A cysteine in the loop just past a helix was the landmark of this site, on a cystatin domain-containing protein from Chelicerata. The starting antibody Fv met both that cysteine and the charged residues around it.

Target sequence: MPLCGGLSEEVKDADDTVREICEKVRAEVEAKLEKCFPEFTPVKYRTQLVNGINYFVKVHVGDNQHIHVRAHKAFQGEITFSAVQEGKTLEDPLEHFQ

Starting Fv: VH: QVQLQESGPGLVKPSETLSLTCTVSGFSISSADWHWVRQAPGKGLEWLGVIYSGGSTRYNTPFTSRLTISVDTSKNQFSLKLSSVTAADTAVYYCARDDSGVMDHWGQGTLVTVSS VL: EIVLTQSPDFQSVTPKEKVTITCRASQSVDRYLHWYQQKPDQSPKLLIKHATTLVSGIPSRFSGSGSGTDFTLTINSLEAEDAATYYCQQQDRFPLTFGQGTKLEIK

The predicted pose of the binder on its target:
């Protein structure tokens, strides 16, 4: 069943895909938030099939503080940063955001 | 166990490019983030920039147009290039490892003098 | 940019006395403030990380306290080898910045 336009129902544990995404976008996230994070570790994520894949990633940034990061991975592999939400907890659900 | 060692020319002419290499031993360069910091003679410490393990970089504002930090994982090294140098760039240059948001291991430093 | 202002700039001290060095940040840096020791012709050496955590191998006479904007490095019983310049450094936000340094000399 395609996920075109919809956010995936499944919440996945972090894997190598989102570890690569975090490595690629960390500097832009920190620049946007004007913060240096002591940690930048993906925990969980959801996906949305678009022209490529949108990743909505819960990222642990140290001291049990979390952010949600949205990034896009094109089918040919290019990763771009899209948006970020601060002030999240481990328990906050991953939902669509712009 | 972790050791960092800066290397490169100690004398650079004005308007040319300062180029330094930090060789890391006892630790994989791909497993941490790495900083360059400098100290002009008799002055305090100035942060230049960082390269993350994933290859992205962040530079201090005055250096964004002149500074390039890069990594060579096959040699376990990272490098600094600073273009268009002047006498104000004379300093001891340090490389450092970032561990959990703190520069915990530093190289011994190398003096670079910018002079005709 | 966050400015870190240390006090004092210079202090001449007697061995075995208590020394206190302060660092004031122009904006809150939470606990993301570190202390370094630098002896002449040497690289900086990390003493205290995250305001209060003593780094492994550093003598217990060193301690750090504070959060937010006001931080303190304490040397509880000064020894001769503690003569050095001390720097605070924040890593809460870019650009990373250092205090101007506090030079300790032995009388």
């Amino acid at each position: 069943m395609p996920l075109c336009g919809g956010l995936s129902e499944e919440v996945k544990d972090a894997d190598d895909t989102v570890r690569e995404i975090c490595e690629k976008v960390r500097a832009e996230v920190e620049a946007k938030l004007e913060k240096c994070f002591p940690e930048f570790t993906p925990v969980k994520y959801r996906t949305q099939l678009v022209n490529g894949i949108n990743y909505f990633v819960k990222v642990h940034v140290g001291d049990n503080q979390h952010i949600h990061v949205r990034a896009h991975k094109a089918f040919q592999g290019e990763i771009t940063f899209s948006a970020v939400q601060e002030g999240k907890t481990l328990e906050d659900p991953l939902e669509h955001f712009q | 166990q972790v050791q960092l060692q800066e290397s490169g020319p100690g004398l650079v002419k004005p308007s040319e490019t300062l180029s330094l290499t930090c060789t890391v031993s006892g630790f994989s360069i791909s497993s941490a983030d790495w900083h360059w910091v400098r100290q002009a003679p008799g002055k305090g410490l100035e942060w230049l920039g960082v390269i993350y393990s994933g290859g992205s970089t962040r530079y201090n504002t005055p250096f964004t147009s002149r500074l390039t930090i890069s990594v060579d994982t096959s040699k376990n090294q990272f490098s600094l290039k600073l273009s268009s140098v002047t006498a104000a760039d004379t300093a001891v240059y340090y490389c450092a490892r970032d561990d959990s948001g703190v520069m915990d291991h530093w190289g011994q430093g190398t003096l670079v003098t910018v002079s005709s | 940019e966050i400015v870190l202002t240390q006090s004092p700039d210079f202090q001449s001290v007697t061995p075995k006395e208590k020394v206190t060095i302060t660092c004031r940040a122009s904006q809150s840096v939470d606990r993301y403030l570190h202390w370094y020791q630098q002896k002449p012709d040497q690289s900086p050496k990390l003493l205290i990380k995250h305001a209060t955590t003593l780094v492994s191998g550093i003598p217990s006479r060193f301690s750090g306290s504070g959060s937010g904007t006001d931080f303190t490095l304490t040397i509880n019983s000064l020894e001769a080898e503690d003569a050095a310049t001390y720097y605070c450094q924040q890593q809460d936000r870019f650009p990373l910045t250092f205090g101007q340094g506090t030079k300790l000399e032995i009388k």

All structures and binding outcomes here were predicted by a model, and none was measured. H: and L: mark the binder's heavy and light chains, and unprefixed residues belong to the target. Numbering is sequential along each chain. The parent is the best design at the time.

## Variant 1: L:R93K

In CDR-L3, L:R93 only brushed E34, K35 and C36. Lysine ranked higher, and this variant became the parent. L:K93 itself just grazed E34 and C36, but H:R58 gained a salt bridge to E30 and contact with A27, and L:L96 settled against C36. Meanwhile H:Y52 lost its packing with A27, as did L:Y32 with P38. The benefit may have come from this resettling of the interface.

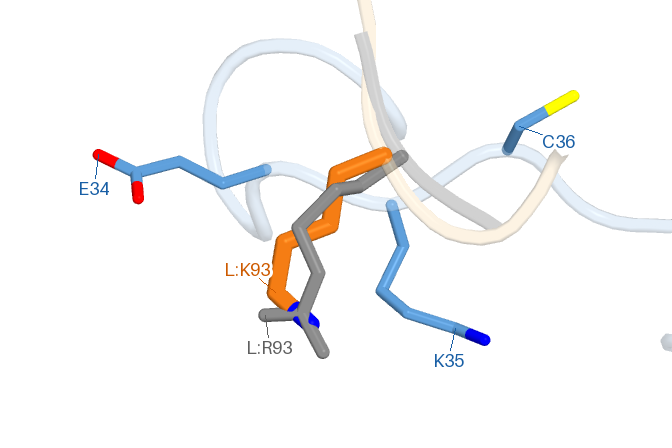
L:R93K beside E34, K35 and C36, with the old side chain gray, the new one orange and target residues blue. Each close-up shows one of several predicted models, with close polar atoms joined by dashes; the description keeps to bonds found in a majority of the models.

## Variant 2: H:S56L

Leucine replaced a CDR-H2 serine that lightly touched E23 and A27 on the helix. The variant came out far behind in the prediction. It could not be placed reliably, so any reason is a guess, but a bulky hydrophobic group may not suit this largely polar edge.

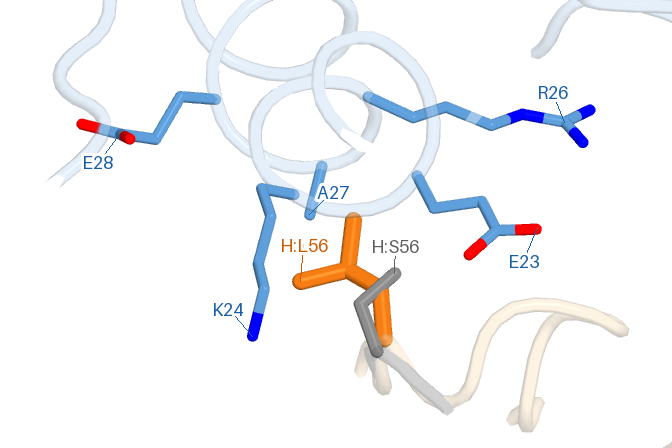
H:S56L laid onto the parent's pose, near E23, K24, R26, A27 and E28.

## Variant 3: L:D92F

L:D92, in CDR-L3, formed a salt bridge with K35 and a backbone-to-backbone hydrogen bond with C36. Phenylalanine was computed to be strongly unfavorable. No dependable binding mode emerged, perhaps because a large nonpolar ring was a poor neighbor for the charged end of K35.

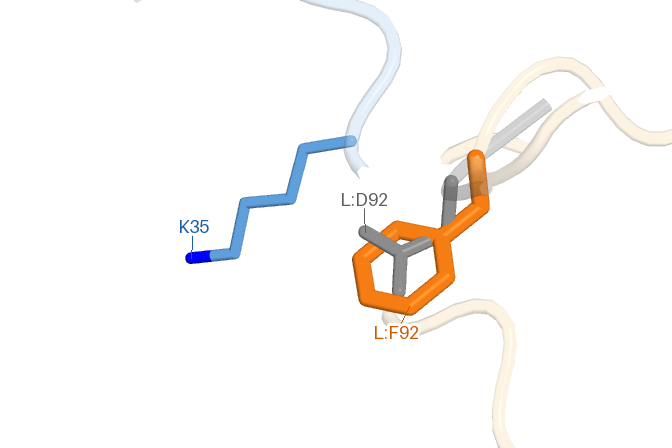
L:D92F next to K35.

## Variant 4: L:F94K

The ring of L:F94, also in CDR-L3, lay against E30, K35 and C36. With lysine there, the design ranked far lower and had no trustworthy pose. The substitution probably gave up useful nonpolar packing while bringing a positive charge near K35.

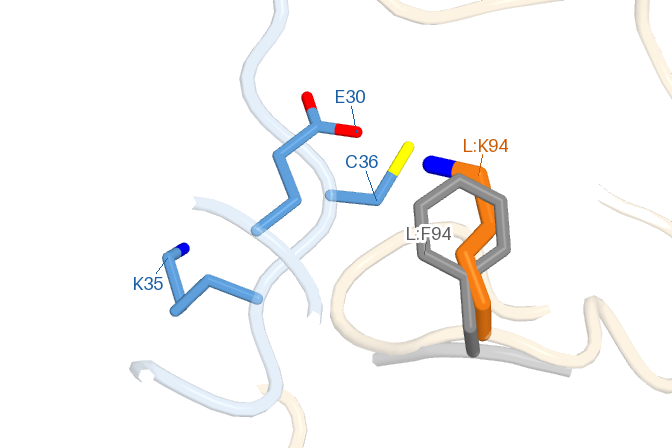
L:F94K superimposed on the parent's pose, with E30, K35 and C36.

## Variant 5: L:K93Y

Tyrosine took the place of L:K93, which skimmed E34 and C36. This came out well behind the parent in the prediction. The model found no convincing complex. Beside the acidic E34, a flexible cation plausibly fitted better than a rigid, neutral ring.

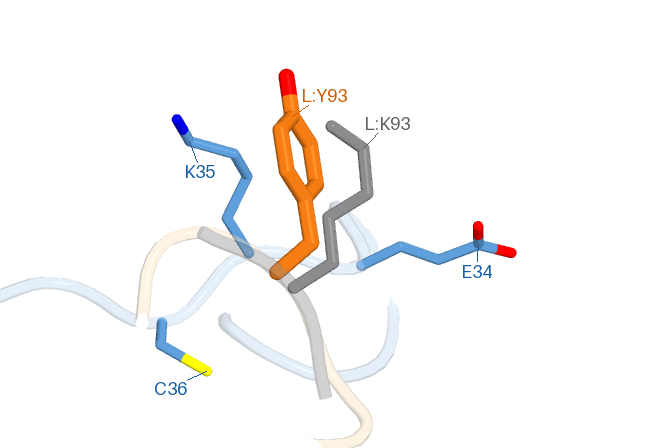
L:K93Y alongside E34, K35 and C36.

## Variant 6: L:F94L

Leucine offered an aliphatic alternative to the L:F94 ring that rested on E30, K35 and C36. It was expected to reduce affinity sharply, and its docking was uncertain. Hydrophobicity alone was apparently insufficient, and the shorter, branched side chain may have had the wrong reach or shape.

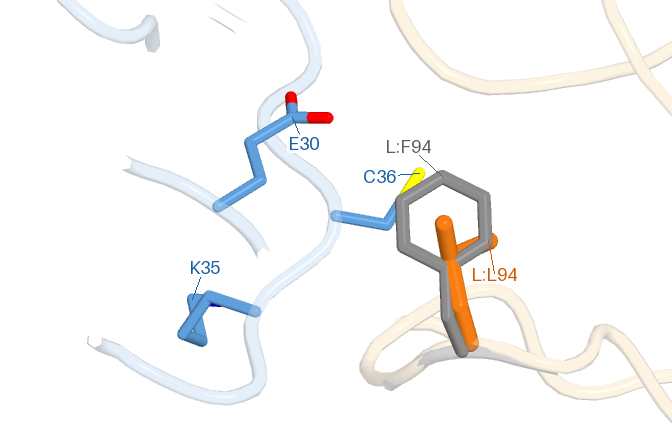
L:F94L overlaid on the parent's pose, by E30, K35 and C36.

## Variant 7: H:S100K

In CDR-H3, H:S100 made only glancing contact with P38. Lysine was computed to be favorable and was carried forward with L:R93K. The longer side chain reached E39 and lay against it. Opposite charges may have helped, although no salt bridge was seen.

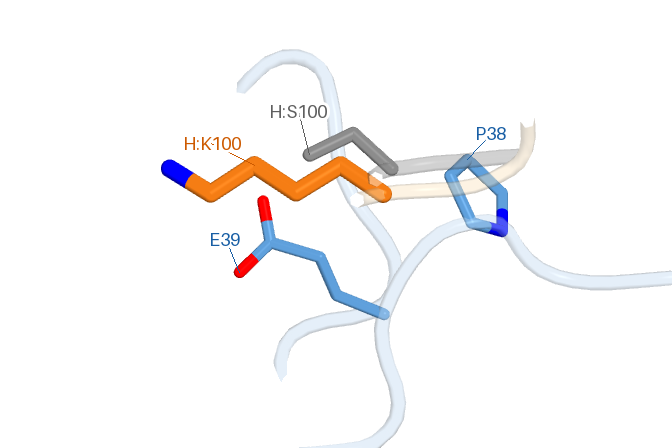
H:S100K with P38 and E39.

## Variant 8: H:S56I

Isoleucine was tried at H:S56, which still sat at the fringe of E23 and A27. The variant ranked lower. H:I56 made the same faint contacts, while L:F94 lost its packing against K35. As with leucine, added hydrophobic bulk seemed to buy nothing here, and it may have disturbed the fit elsewhere.

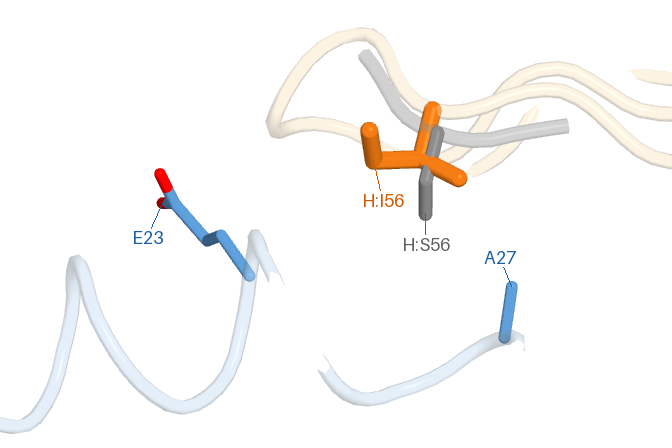
H:S56I near E23 and A27.

## Variant 9: H:G54S

Serine added a small polar side chain at H:G54, a CDR-H2 residue that scarcely reached E23. It came out ahead in the prediction and joined the parent. H:S54 nestled against K24, and neighboring H:S53 gained a hydrogen bond to E23. This closer fit to the helix presumably outweighed the losses: H:R58 no longer engaged A27 or bridged to E30, and H:K100 gave up its packing with E39.

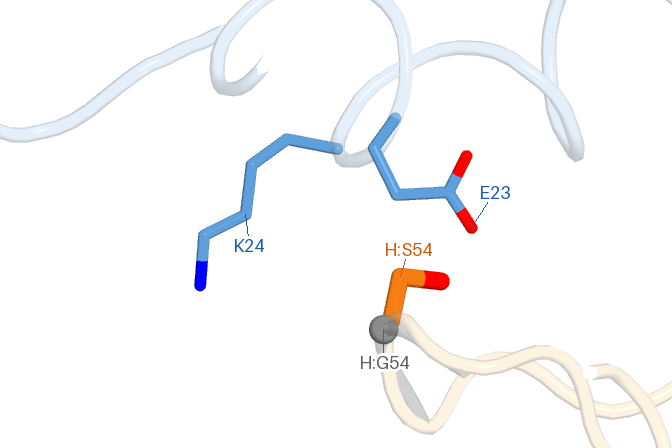
H:G54S by E23 and K24, with the earlier binder laid onto the new pose.

## Variant 10: L:D92Q

Glutamine removed the charge from L:D92, the partner of K35 and the C36 backbone. The ranking was essentially unchanged, and the parent stayed. L:Q92 lost the salt bridge but kept the backbone hydrogen bond. The charge therefore looked dispensable, and the trouble with phenylalanine more likely lay in its bulk or nonpolar character.

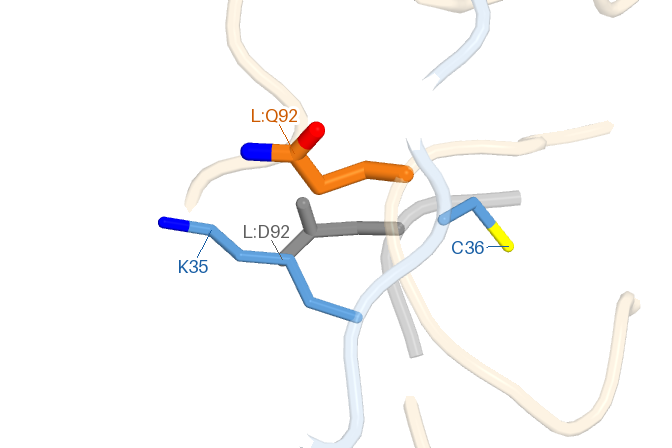
L:D92Q beside K35 and C36.

## Variant 11: H:V102A/L:D92Q

This variant shortened H:V102, a CDR-H3 residue with no persistent target contact, and again replaced the aspartate paired with K35. The pair was computed to be unfavorable. The backbone bond to C36 survived, L:Y32 gained a hydrogen bond to the V61 backbone, and L:Q91 met P38. Since L:D92Q alone was neutral, H:V102A was the likely cause. The contacts did not explain why, though valine may have supported the loop's shape.

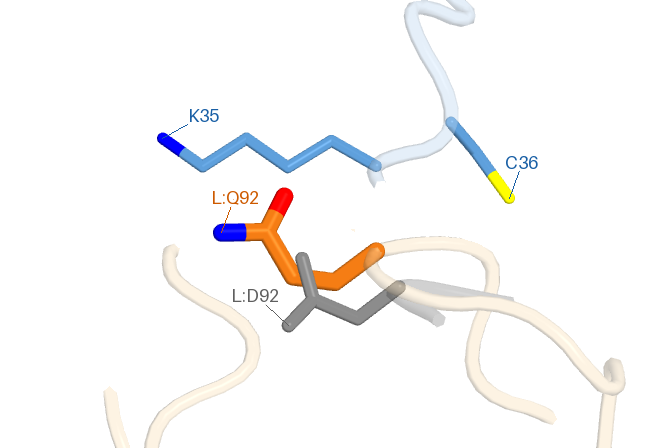
The L:D92Q substitution of H:V102A/L:D92Q, with K35 and C36.

## Variant 12: H:S54G/L:D92Q

Here H:S54, which leaned on K24, reverted to glycine, while glutamine replaced L:D92 opposite K35. The design ranked far lower. H:G54 only skimmed E23 and K24, and L:Q92 held its backbone bond to C36. Given the neutral result for L:D92Q alone, this again suggested that the serine mattered, through its packing or by restraining the loop.

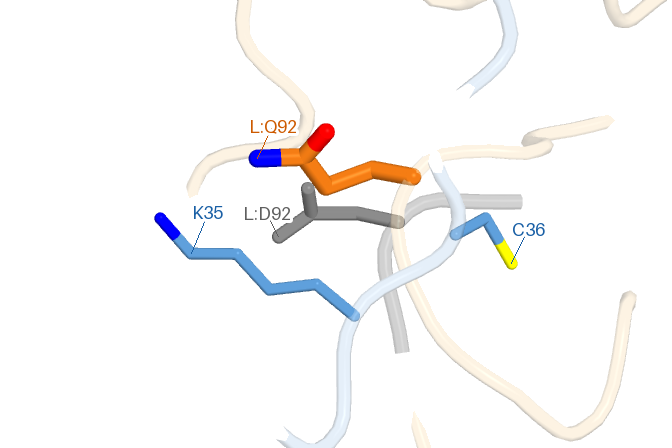
The L:D92Q substitution of H:S54G/L:D92Q, with K35 and C36.

## Variant 13: L:D92Q/L:F94M

Both substitutions fell in CDR-L3, where L:D92 bridged to K35 and L:F94 covered E30, K35 and C36. Together they were expected to enhance affinity, and both were carried forward. L:Q92 kept the backbone bond, L:M94 confined its packing to C36, and L:K93 now lay along E34 and formed a salt bridge with it.

With L:D92Q neutral alone, methionine probably supplied the gain, although it was never tried separately. Being nonpolar, unbranched and flexible, it may have fitted against the cysteine in a way that branched leucine and charged lysine could not.

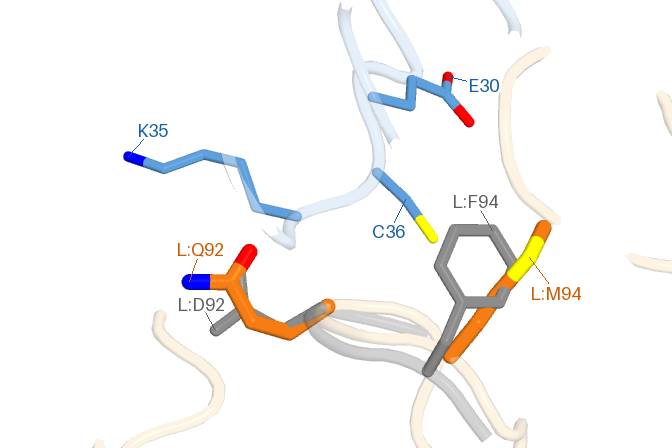
L:D92Q/L:F94M facing E30, K35 and C36.

## Variant 14: H:Y52F/H:G101N

In CDR-H2, H:Y52 lay along the helix at R26, A27 and E30 and hydrogen-bonded to E30, while H:G101 in CDR-H3 just reached P38. Changing them to phenylalanine and asparagine put the variant far behind in the prediction, without a credible pose. Losing the tyrosine hydroxyl or the glycine's flexibility could each have been responsible, and the two effects could not be separated.

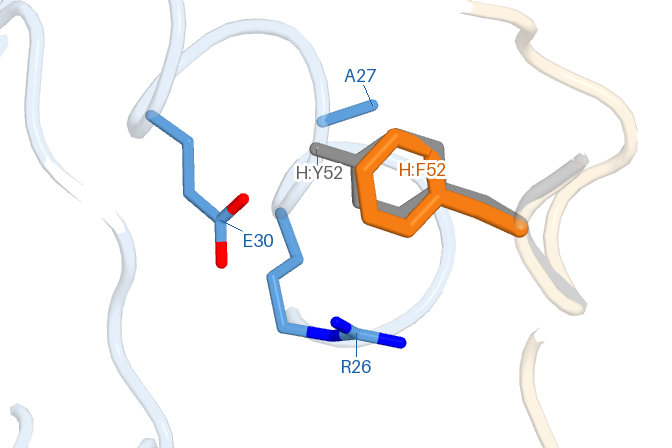
H:Y52F from the double variant, laid onto the parent's pose with R26, A27 and E30.

## Variant 15: H:Y52K

Lysine replaced H:Y52, removing both the ring on the helix and the hydroxyl bonded to E30. The substitution was computed to be highly unfavorable, and the binder's placement was unresolved. Although lysine could in principle pair with E30, it lacks a flat packing surface and may have been repelled by R26.

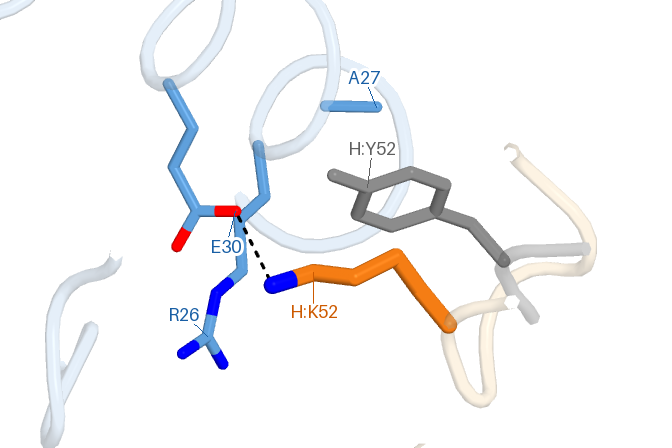
H:Y52K near R26, A27 and E30.

## Variant 16: H:S53N

Asparagine replaced H:S53, the CDR-H2 hydrogen-bond partner of E23. It ranked about level with the parent and was not kept. H:N53 preserved that bond, and a close approach between the like charges of H:D33 and E23 disappeared without evident benefit. Either small polar side chain seemed adequate.

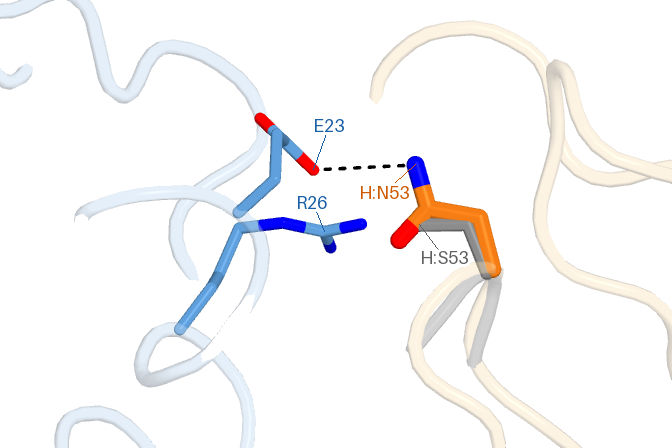
H:S53N with E23 and R26.

## The best design and what the target favored

Variant 13 was the best overall and ranked far higher than the start, with a confidently predicted interface. It carried H:G54S/H:S100K/L:R93K/L:D92Q/L:F94M.

Final Fv: VH: QVQLQESGPGLVKPSETLSLTCTVSGFSISSADWHWVRQAPGKGLEWLGVIYSSGSTRYNTPFTSRLTISVDTSKNQFSLKLSSVTAADTAVYYCARDDKGVMDHWGQGTLVTVSS VL: EIVLTQSPDFQSVTPKEKVTITCRASQSVDRYLHWYQQKPDQSPKLLIKHATTLVSGIPSRFSGSGSGTDFTLTINSLEAEDAATYYCQQQQKMPLTFGQGTKLEIK

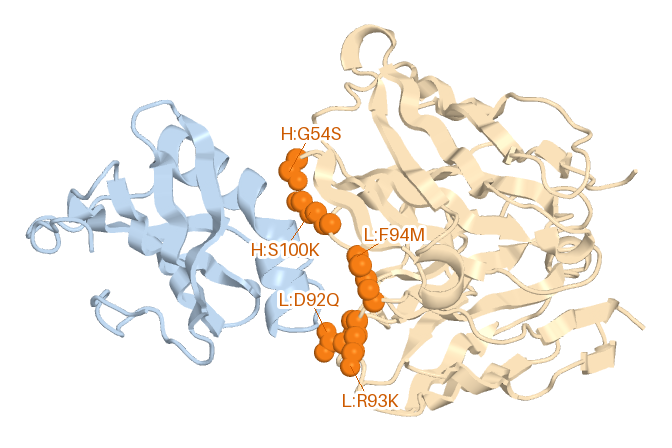
The whole final complex, with the target pale blue, the binder pale orange and side chains that differ from the start as orange spheres.

Along the helix, the predictions favored tyrosine at H:52, spanning R26, A27 and E30 and hydrogen-bonding to E30. Beside it they favored small polar residues: serine or asparagine at H:53 for E23, and serine at H:54 for K24. The salt bridges from H:D33 to R26 and L:R31 to D63, and the contact of L:Y32 with P38, also belonged to the final interface, though no substitution tested them.

At the cysteine loop, the predictions favored aspartate or glutamine at L:92 with its backbone bonded to C36, lysine at L:93 facing E34, and methionine at L:94 against C36. Lysine was also preferred to serine at H:100, although its packing with E39 did not persist.

The predictions argued against bulky hydrophobic residues at H:56, aromatic rings at L:92 or L:93, leucine or lysine at L:94, and lysine at H:52. They also disfavored glycine at H:54 and, probably, trimming the valine at H:102.